Interviewer: The target is a bacterial YchJ-like middle NTF2-like domain-containing protein: MKISVNSLCPCGSLKKYKKCCKLFHDNIKKPSNALELMKSRFSAYAFEQSEYIIKTTHKDNPDFSTNISVWREEIEMFSKNTNFEKLEILNFEESEFEAFVTFKATLFQNNNDISFIEKSKFKKLDDIWLYVTGEFYDKDEKLLN

The starting antibody Fv is: VH: QVQLQESGPGLVKPSETLSLTCTVSGFSVTRDGWHWVRQAPGKGLEWLGVIFYLILEHYNTPFTSRLTISVDTSKNQFSLKLSSVTAADTAVYYCARGRASQEFHWGQGTLVTVSS VL: EIVLTQSPDFQSVTPKEKVTITCRASQSVSEWLHWYQQKPDQSPKLLIKHASELLSGIPSRFSGSGSGTDFTLTINSLEAEDAATYYCQQGSRRRATFGQGTKLEIK

Structure prediction before any mutation:
Amino acid sequence: MKISVNSLCPCGSLKKYKKCCKLFHDNIKKPSNALELMKSRFSAYAFEQSEYIIKTTHKDNPDFSTNISVWREEIEMFSKNTNFEKLEILNFEESEFEAFVTFKATLFQNNNDISFIEKSKFKKLDDIWLYVTGEFYDKDEKLLN
Amino acid sequence: QVQLQESGPGLVKPSETLSLTCTVSGFSVTRDGWHWVRQAPGKGLEWLGVIFYLILEHYNTPFTSRLTISVDTSKNQFSLKLSSVTAADTAVYYCARGRASQEFHWGQGTLVTVSS
Amino acid sequence: EIVLTQSPDFQSVTPKEKVTITCRASQSVSEWLHWYQQKPDQSPKLLIKHASELLSGIPSRFSGSGSGTDFTLTINSLEAEDAATYYCQQGSRRRATFGQGTKLEIK
């Protein structure tokens, strides 16, 4: 899938990617909170920005890997096979060093609906928000928390 | 609510291929890790392997030459094939959903006996 | 490869007593250690995830603690129905490893 930097940003901001999440992916800006980080990571998957995903992942993530080339390939395979259609924020809770973002991702692979809800956990380390882990739920799940 | 149910033959002859299917309802097999675990009579739990749809497969080292795990997205199922079985492969086989840190939600288990 | 070693392998216990089961990992697994209870002829049942998070429906007498390499499952006031085999399990790097199990029996 070929995606133009002039396309609307997948994060849902209604701005062009080059004036939105590309600024994070190019290290021109850094996310100021966990919600902004989560949105920028969604866009990074859509634009095959595997290095951004790796560098914004907390070392405590259960899938954290020192084998960067294998990890990069895994991210790229997912990005390449997936159509990132929509991101909806369902909840955002943030404290000084920990945050949770619950979102619905509408995704397709070869016209198969693979959409889901995720409750993502983030931690702040040295003034930088990082992704720790997420719990996946069915796209129609009603969450109690 | 997510439900996992194993199905397949309960008896397999030595040297043949053991084939099992796990049917998943309430959640897509395209998300999370989908594991097979077995338990020989009177023994502990033995992890066999995992598949993450379109991402990766990991197999426990003793099984890398004999074990294949696959996904059928149209039926929302994942399957195990273990070739060249012997009596040592007699066990209860569990399928399981591994969440983000691979905490497991288990199927009911199915006994497979390898015997002539 | 991450190896999990449980202690003890077996314990015969009196109802109402406190029981402690330990699990040691050969290298750090951060918080990603889980505890299961398995009764005869049943699937394992997840009791505690992420070292200390008690699942809904599990009695409050169960608790877990630890991080890194040293983890503990505690039953504060043992009941007869707690007789079972207990397993720790780590899930780092999209793999899984189980401890060898701890069998609890009632005296």

Where is the site?

Designer: It spans the target's helical residues E74, F78 and N81, strand residues F116 and V132 to F136, and loop residues including D60, P62, D63, I114 and D138. Numbering is sequential along each chain, antibody included. All structures are computed, as is every verdict on whether a mutation strengthens, weakens or maintains binding; nothing is measured.

Interviewer: What does heavy-chain L56I do?

Designer: L56 has no assignable contacts, since the starting design cannot be placed reliably. The variant is predicted to bind much more tightly and becomes the incumbent, the design to build on and beat. I56 rests against target E74; branching nearer the backbone may fit this helix better.

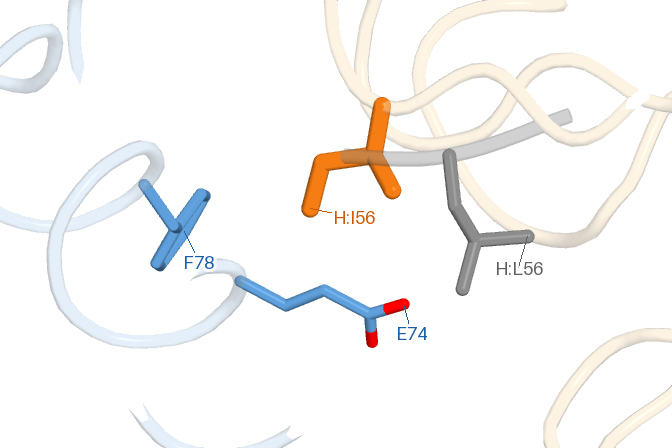
Heavy-chain L56I beside target E74 and F78, with the old side chain gray, the new orange and target residues blue. Here and below, any dashes link polar atoms that lie close in one sampled model; a bond that most other predictions lack is treated as absent in the text.

Interviewer: And heavy-chain S28N with light-chain W32Y?

Designer: S28's backbone hydrogen-bonds to target D138, while W32 lies against target D60 and P62 and bonds to D60's backbone. Predicted binding is far weaker, with no dependable pose. Either mutation could be responsible.

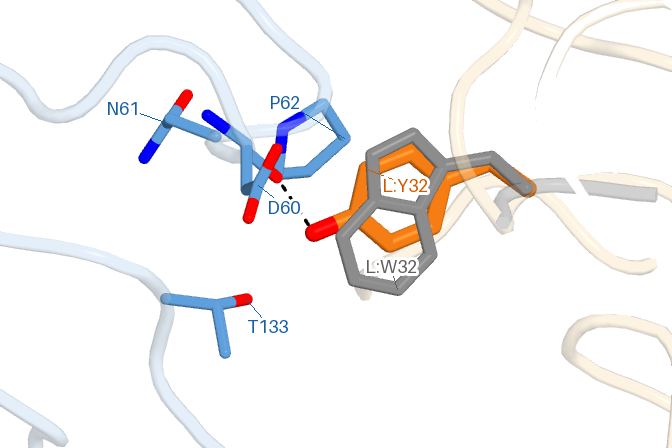
Light-chain W32Y near target D60 and P62.

Interviewer: What about light-chain G91Y?

Designer: G91 grazes target P62. This variant is predicted to bind more weakly. Tyrosine also just grazes P62, so local contacts offer no explanation, though heavy-chain CDR-H1 trades contacts with target F136 and Y137 for N112 to I114.

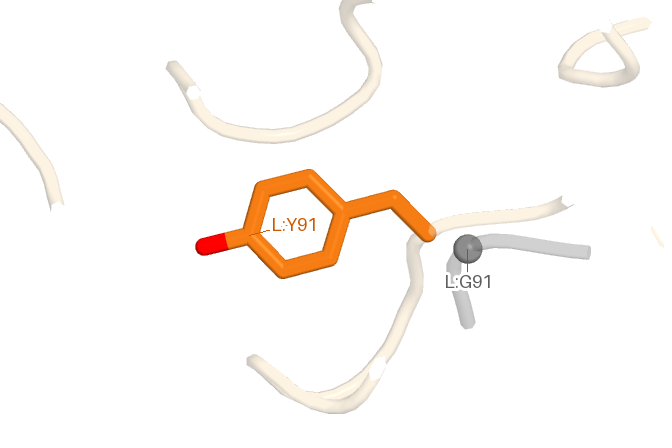
Light-chain G91Y, with no target residue close enough to draw.

Interviewer: How do heavy-chain G26E, D32Q and S101R fare?

Designer: G26 and D32 brush target D138 and F136 respectively, and S101 sits against target P62. The trio is predicted to bind much more weakly, and its placement is uncertain. Glutamate may repel D138, or arginine may crowd P62.

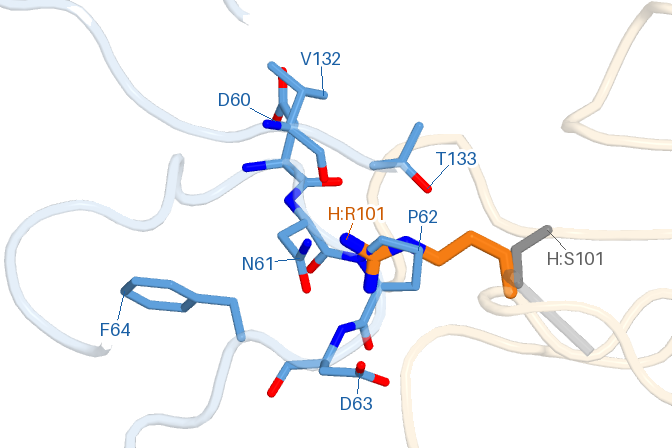
Heavy-chain S101R, overlaid on the incumbent's pose, near target P62 and D63.

Interviewer: And heavy-chain R99I?

Designer: R99, in CDR-H3, forms a salt bridge with target E135. The variant is predicted to bind more weakly. Isoleucine makes no lasting contact, so the lost charge pairing is the likely cost.

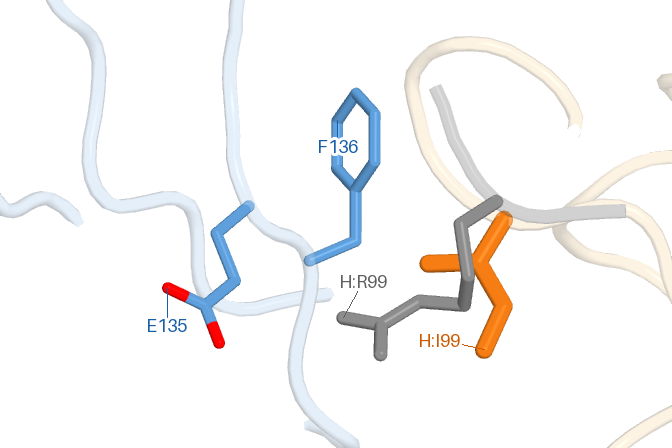
Heavy-chain R99I beside target E135 and F136.

Interviewer: What does light-chain W32Y do alone?

Designer: It replaces the CDR-L1 tryptophan on target D60 and P62. Predicted binding is far weaker, and no reliable pose emerges, so this mutation is damaging by itself. Tyrosine probably cannot reproduce the indole's broad face and hydrogen-bond geometry.

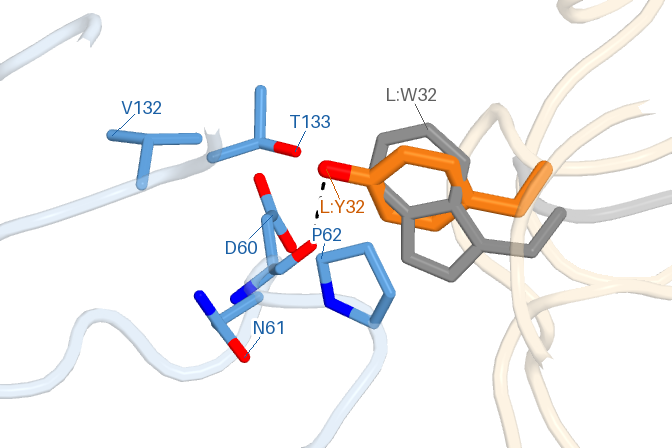
Light-chain W32Y near target D60, P62 and T133.

Interviewer: Take heavy-chain F27K and S28W with light-chain S30N and R94Y.

Designer: F27 lies along target F136 to D138, and S28's backbone bonds to D138. S30 hydrogen-bonds to target D60, and R94 salt-bridges target D63. The combination is predicted to bind much more weakly, without a trustworthy pose. Removing aromatic packing and a charge pair together could explain that.

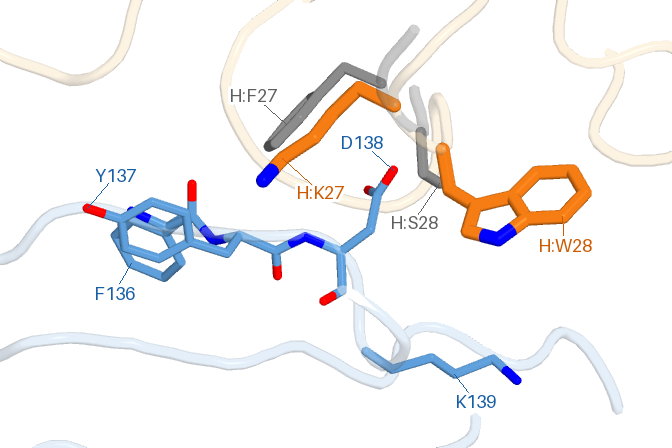
Heavy-chain S28W and F27K, overlaid on the incumbent's pose, near target F136, Y137 and D138.

Interviewer: What about heavy-chain D32E and Y53F with light-chain G91N?

Designer: Y53 meets target F78, while D32 and G91 skim target F136 and P62 respectively. Modelled binding is weaker. E32 now presses on F136, F53 adds target F116, and N91 still skims P62. However, the pose shifts and heavy-chain R31 loses target F136, which may outweigh those gains.

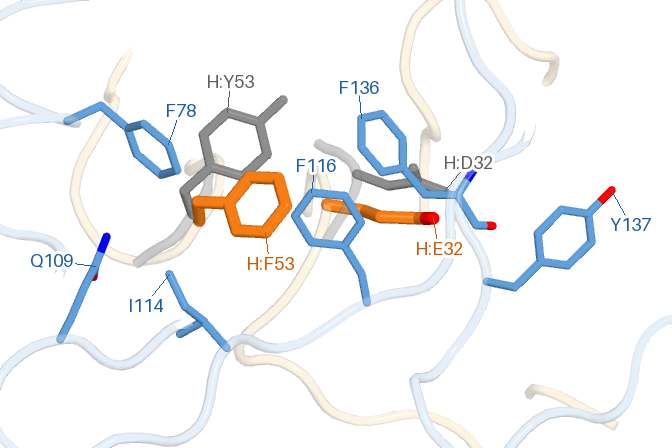
Heavy-chain Y53F and D32E among target F78, F116 and F136.

Interviewer: And heavy-chain L54Y, I55T and S101N with light-chain G91L?

Designer: L54 contacts target N112, and I55 target M77 and N81. S101 and, faintly, G91 touch target P62. This set is predicted to bind far more weakly and cannot be placed with confidence. Added bulk or a more polar position 55 might be the cause.

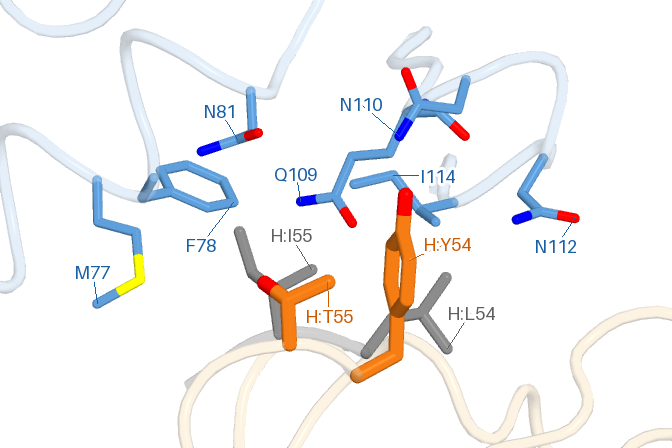
Heavy-chain L54Y and I55T, overlaid on the incumbent's pose, near target M77, N81 and N112.

Interviewer: How about heavy-chain Y53F with light-chain S52T?

Designer: Y53 rests on target F78; S52 has no stable contact. The pair is predicted to bind much more tightly and becomes the incumbent. F53 touches target F78 and F136, and its backbone hydrogen-bonds to target Q109, while T52 stays unengaged. Dropping the hydroxyl plausibly suits this aromatic patch, but Y53F is never tested alone, and it also appears in a weaker variant.

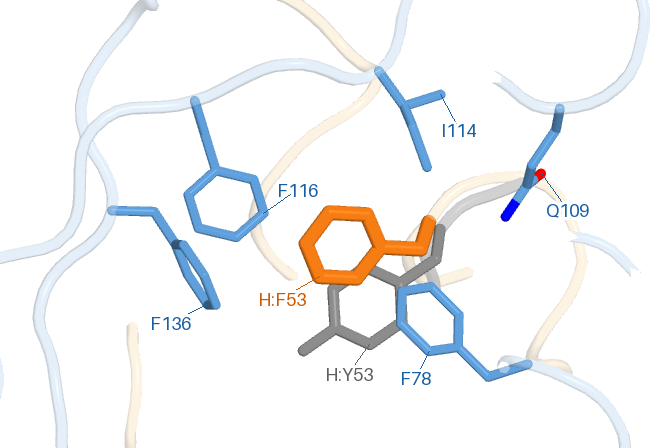
Heavy-chain Y53F among target F78, Q109 and F136.

Interviewer: What happens with heavy-chain R31Q and D32F plus light-chain R94Y?

Designer: R31 salt-bridges target D138, bonds to target S115's backbone and lies on target F116 and F136. D32 grazes F136, and R94 salt-bridges target D63. Predicted binding weakens sharply. Q31 keeps the S115 bond, F32 meets target F136 and Y137, and Y94 touches D63, but that packing apparently cannot replace the salt bridges.

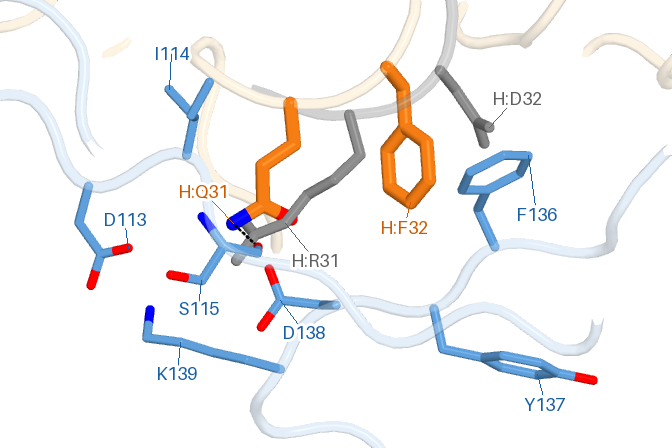
Heavy-chain R31Q and D32F near target S115, F136 and D138.

Interviewer: And heavy-chain R31S with L54F?

Designer: R31 holds those same contacts, and L54 leans on target N112 and I114. The variant is predicted to bind more weakly. F54 adds target Q109, but heavy-chain F53 loses its bond there, and S31 scarcely reaches target I114 to F116. Losing arginine's reach and charge may be the main cost.

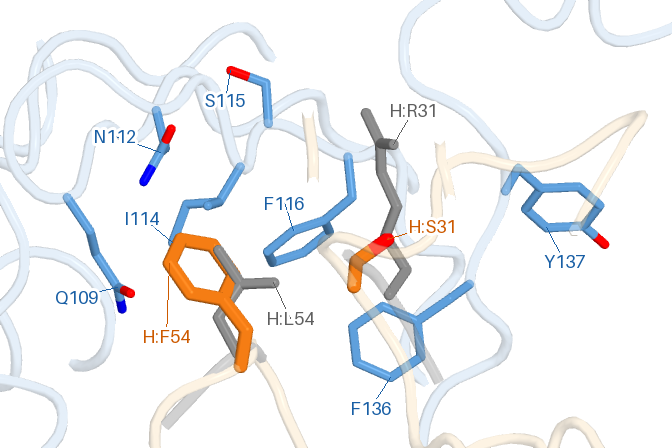
Heavy-chain R31S and L54F near target Q109, I114 and F116.

Interviewer: Consider heavy-chain L54I and Q102Y with light-chain L55V and R93N.

Designer: L54 contacts target N112 and I114, R93 shares a backbone hydrogen bond with target P62, and Q102 and L55 lack steady partners. The variant is predicted to bind more tightly, making it the incumbent. I54 and N93 preserve the old contacts and V55 makes none, while Y102 lies on P62 and hydrogen-bonds to target D63. That added foothold may help, though contacts also change elsewhere.

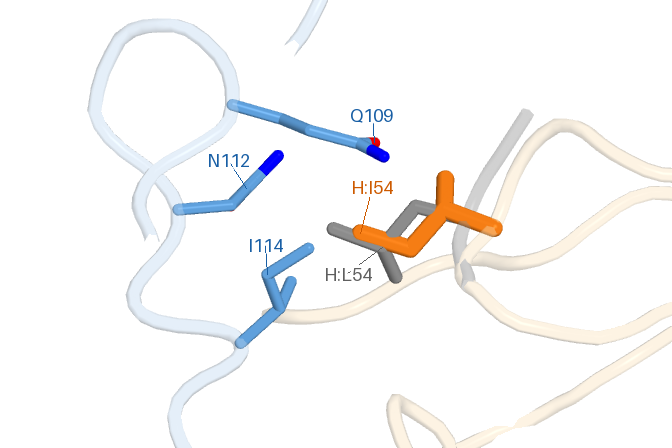
Heavy-chain L54I beside target Q109, N112 and I114.

Interviewer: What about heavy-chain H58R and A100S with light-chain G91Y?

Designer: H58 hydrogen-bonds to target E74. A100 and G91 brush target P62, and A100 also skims target T133 to E135. Predicted binding tightens, and this variant takes over as incumbent. R58 salt-bridges target D63 and E74, S100 bonds to target E135 and G134's backbone, and light-chain N93 switches to target S65 and T66. Y91 makes only glancing contact and is unfavorable alone in an earlier background, so the new polar pairings seem the likelier explanation.

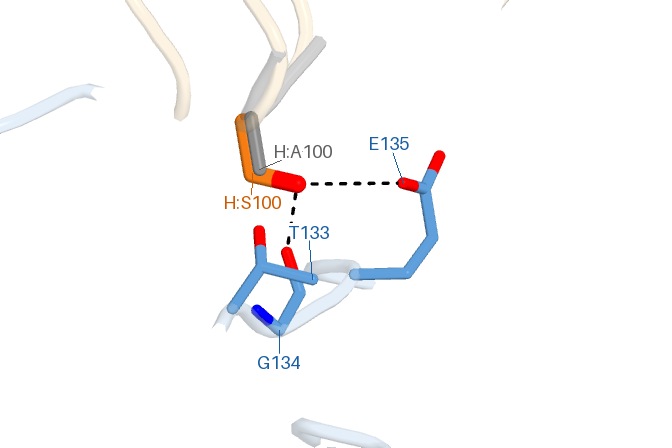
Heavy-chain A100S beside target T133, G134 and E135.

Interviewer: And heavy-chain D32N, R58H and Y102Q?

Designer: D32 grazes target F136, R58 pairs with target D63 and E74, and Y102 engages target P62 and D63. This combination is predicted to bind more weakly. N32 settles against F136, but H58 gives up the salt bridges for a hydrogen bond and packing at E74, and Q102 disengages. The two reversions probably account for the decline.

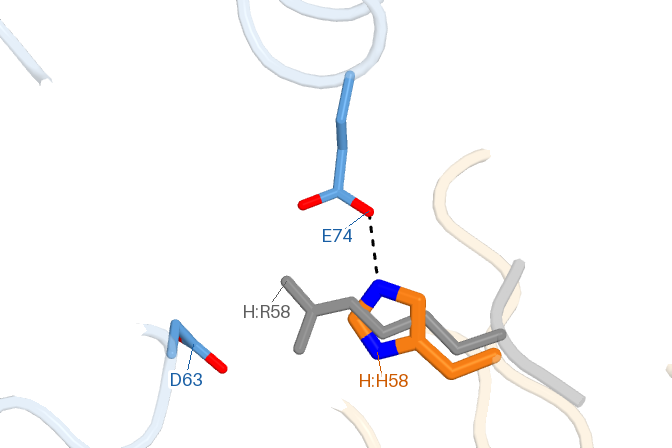
Heavy-chain R58H near target D63 and E74.

Interviewer: Which design comes out best?

Designer: The incumbent carrying heavy-chain Y53F, L54I, L56I, H58R, A100S and Q102Y, with light-chain S52T, L55V, G91Y and R93N. Its interface is confidently modelled, and it is predicted to bind much more tightly than the start. Its sequence is: VH: QVQLQESGPGLVKPSETLSLTCTVSGFSVTRDGWHWVRQAPGKGLEWLGVIFFIIIERYNTPFTSRLTISVDTSKNQFSLKLSSVTAADTAVYYCARGRSSYEFHWGQGTLVTVSS VL: EIVLTQSPDFQSVTPKEKVTITCRASQSVSEWLHWYQQKPDQSPKLLIKHATELVSGIPSRFSGSGSGTDFTLTINSLEAEDAATYYCQQYSNRRATFGQGTKLEIK

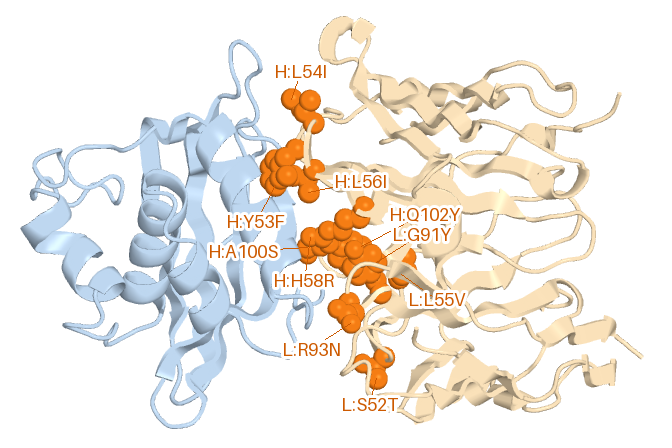
The final complex, with the target pale blue, the binder pale orange and side chains differing from the start as orange spheres.

Interviewer: So what does this target want from a binder?

Designer: The predictions favor a hydrophobic heavy-chain CDR-H2, with F53 against target F78, F116 and F136, and isoleucines at 54 to 56 along the neighboring loop and helix. Only L56I is isolated as a gain. They also favor aromatics on target P62, namely light-chain W32 and heavy-chain Y102, and a small hydrogen-bonding side chain at heavy-chain 100.

For the target's acids they favor arginines: heavy-chain R31 for D138, R58 for D63 and E74, R99 for E135, and light-chain R94, which ends up paired with E74. They argue against neutralizing those arginines, shrinking light-chain W32 to tyrosine, or trading salt bridges for extra aromatic packing.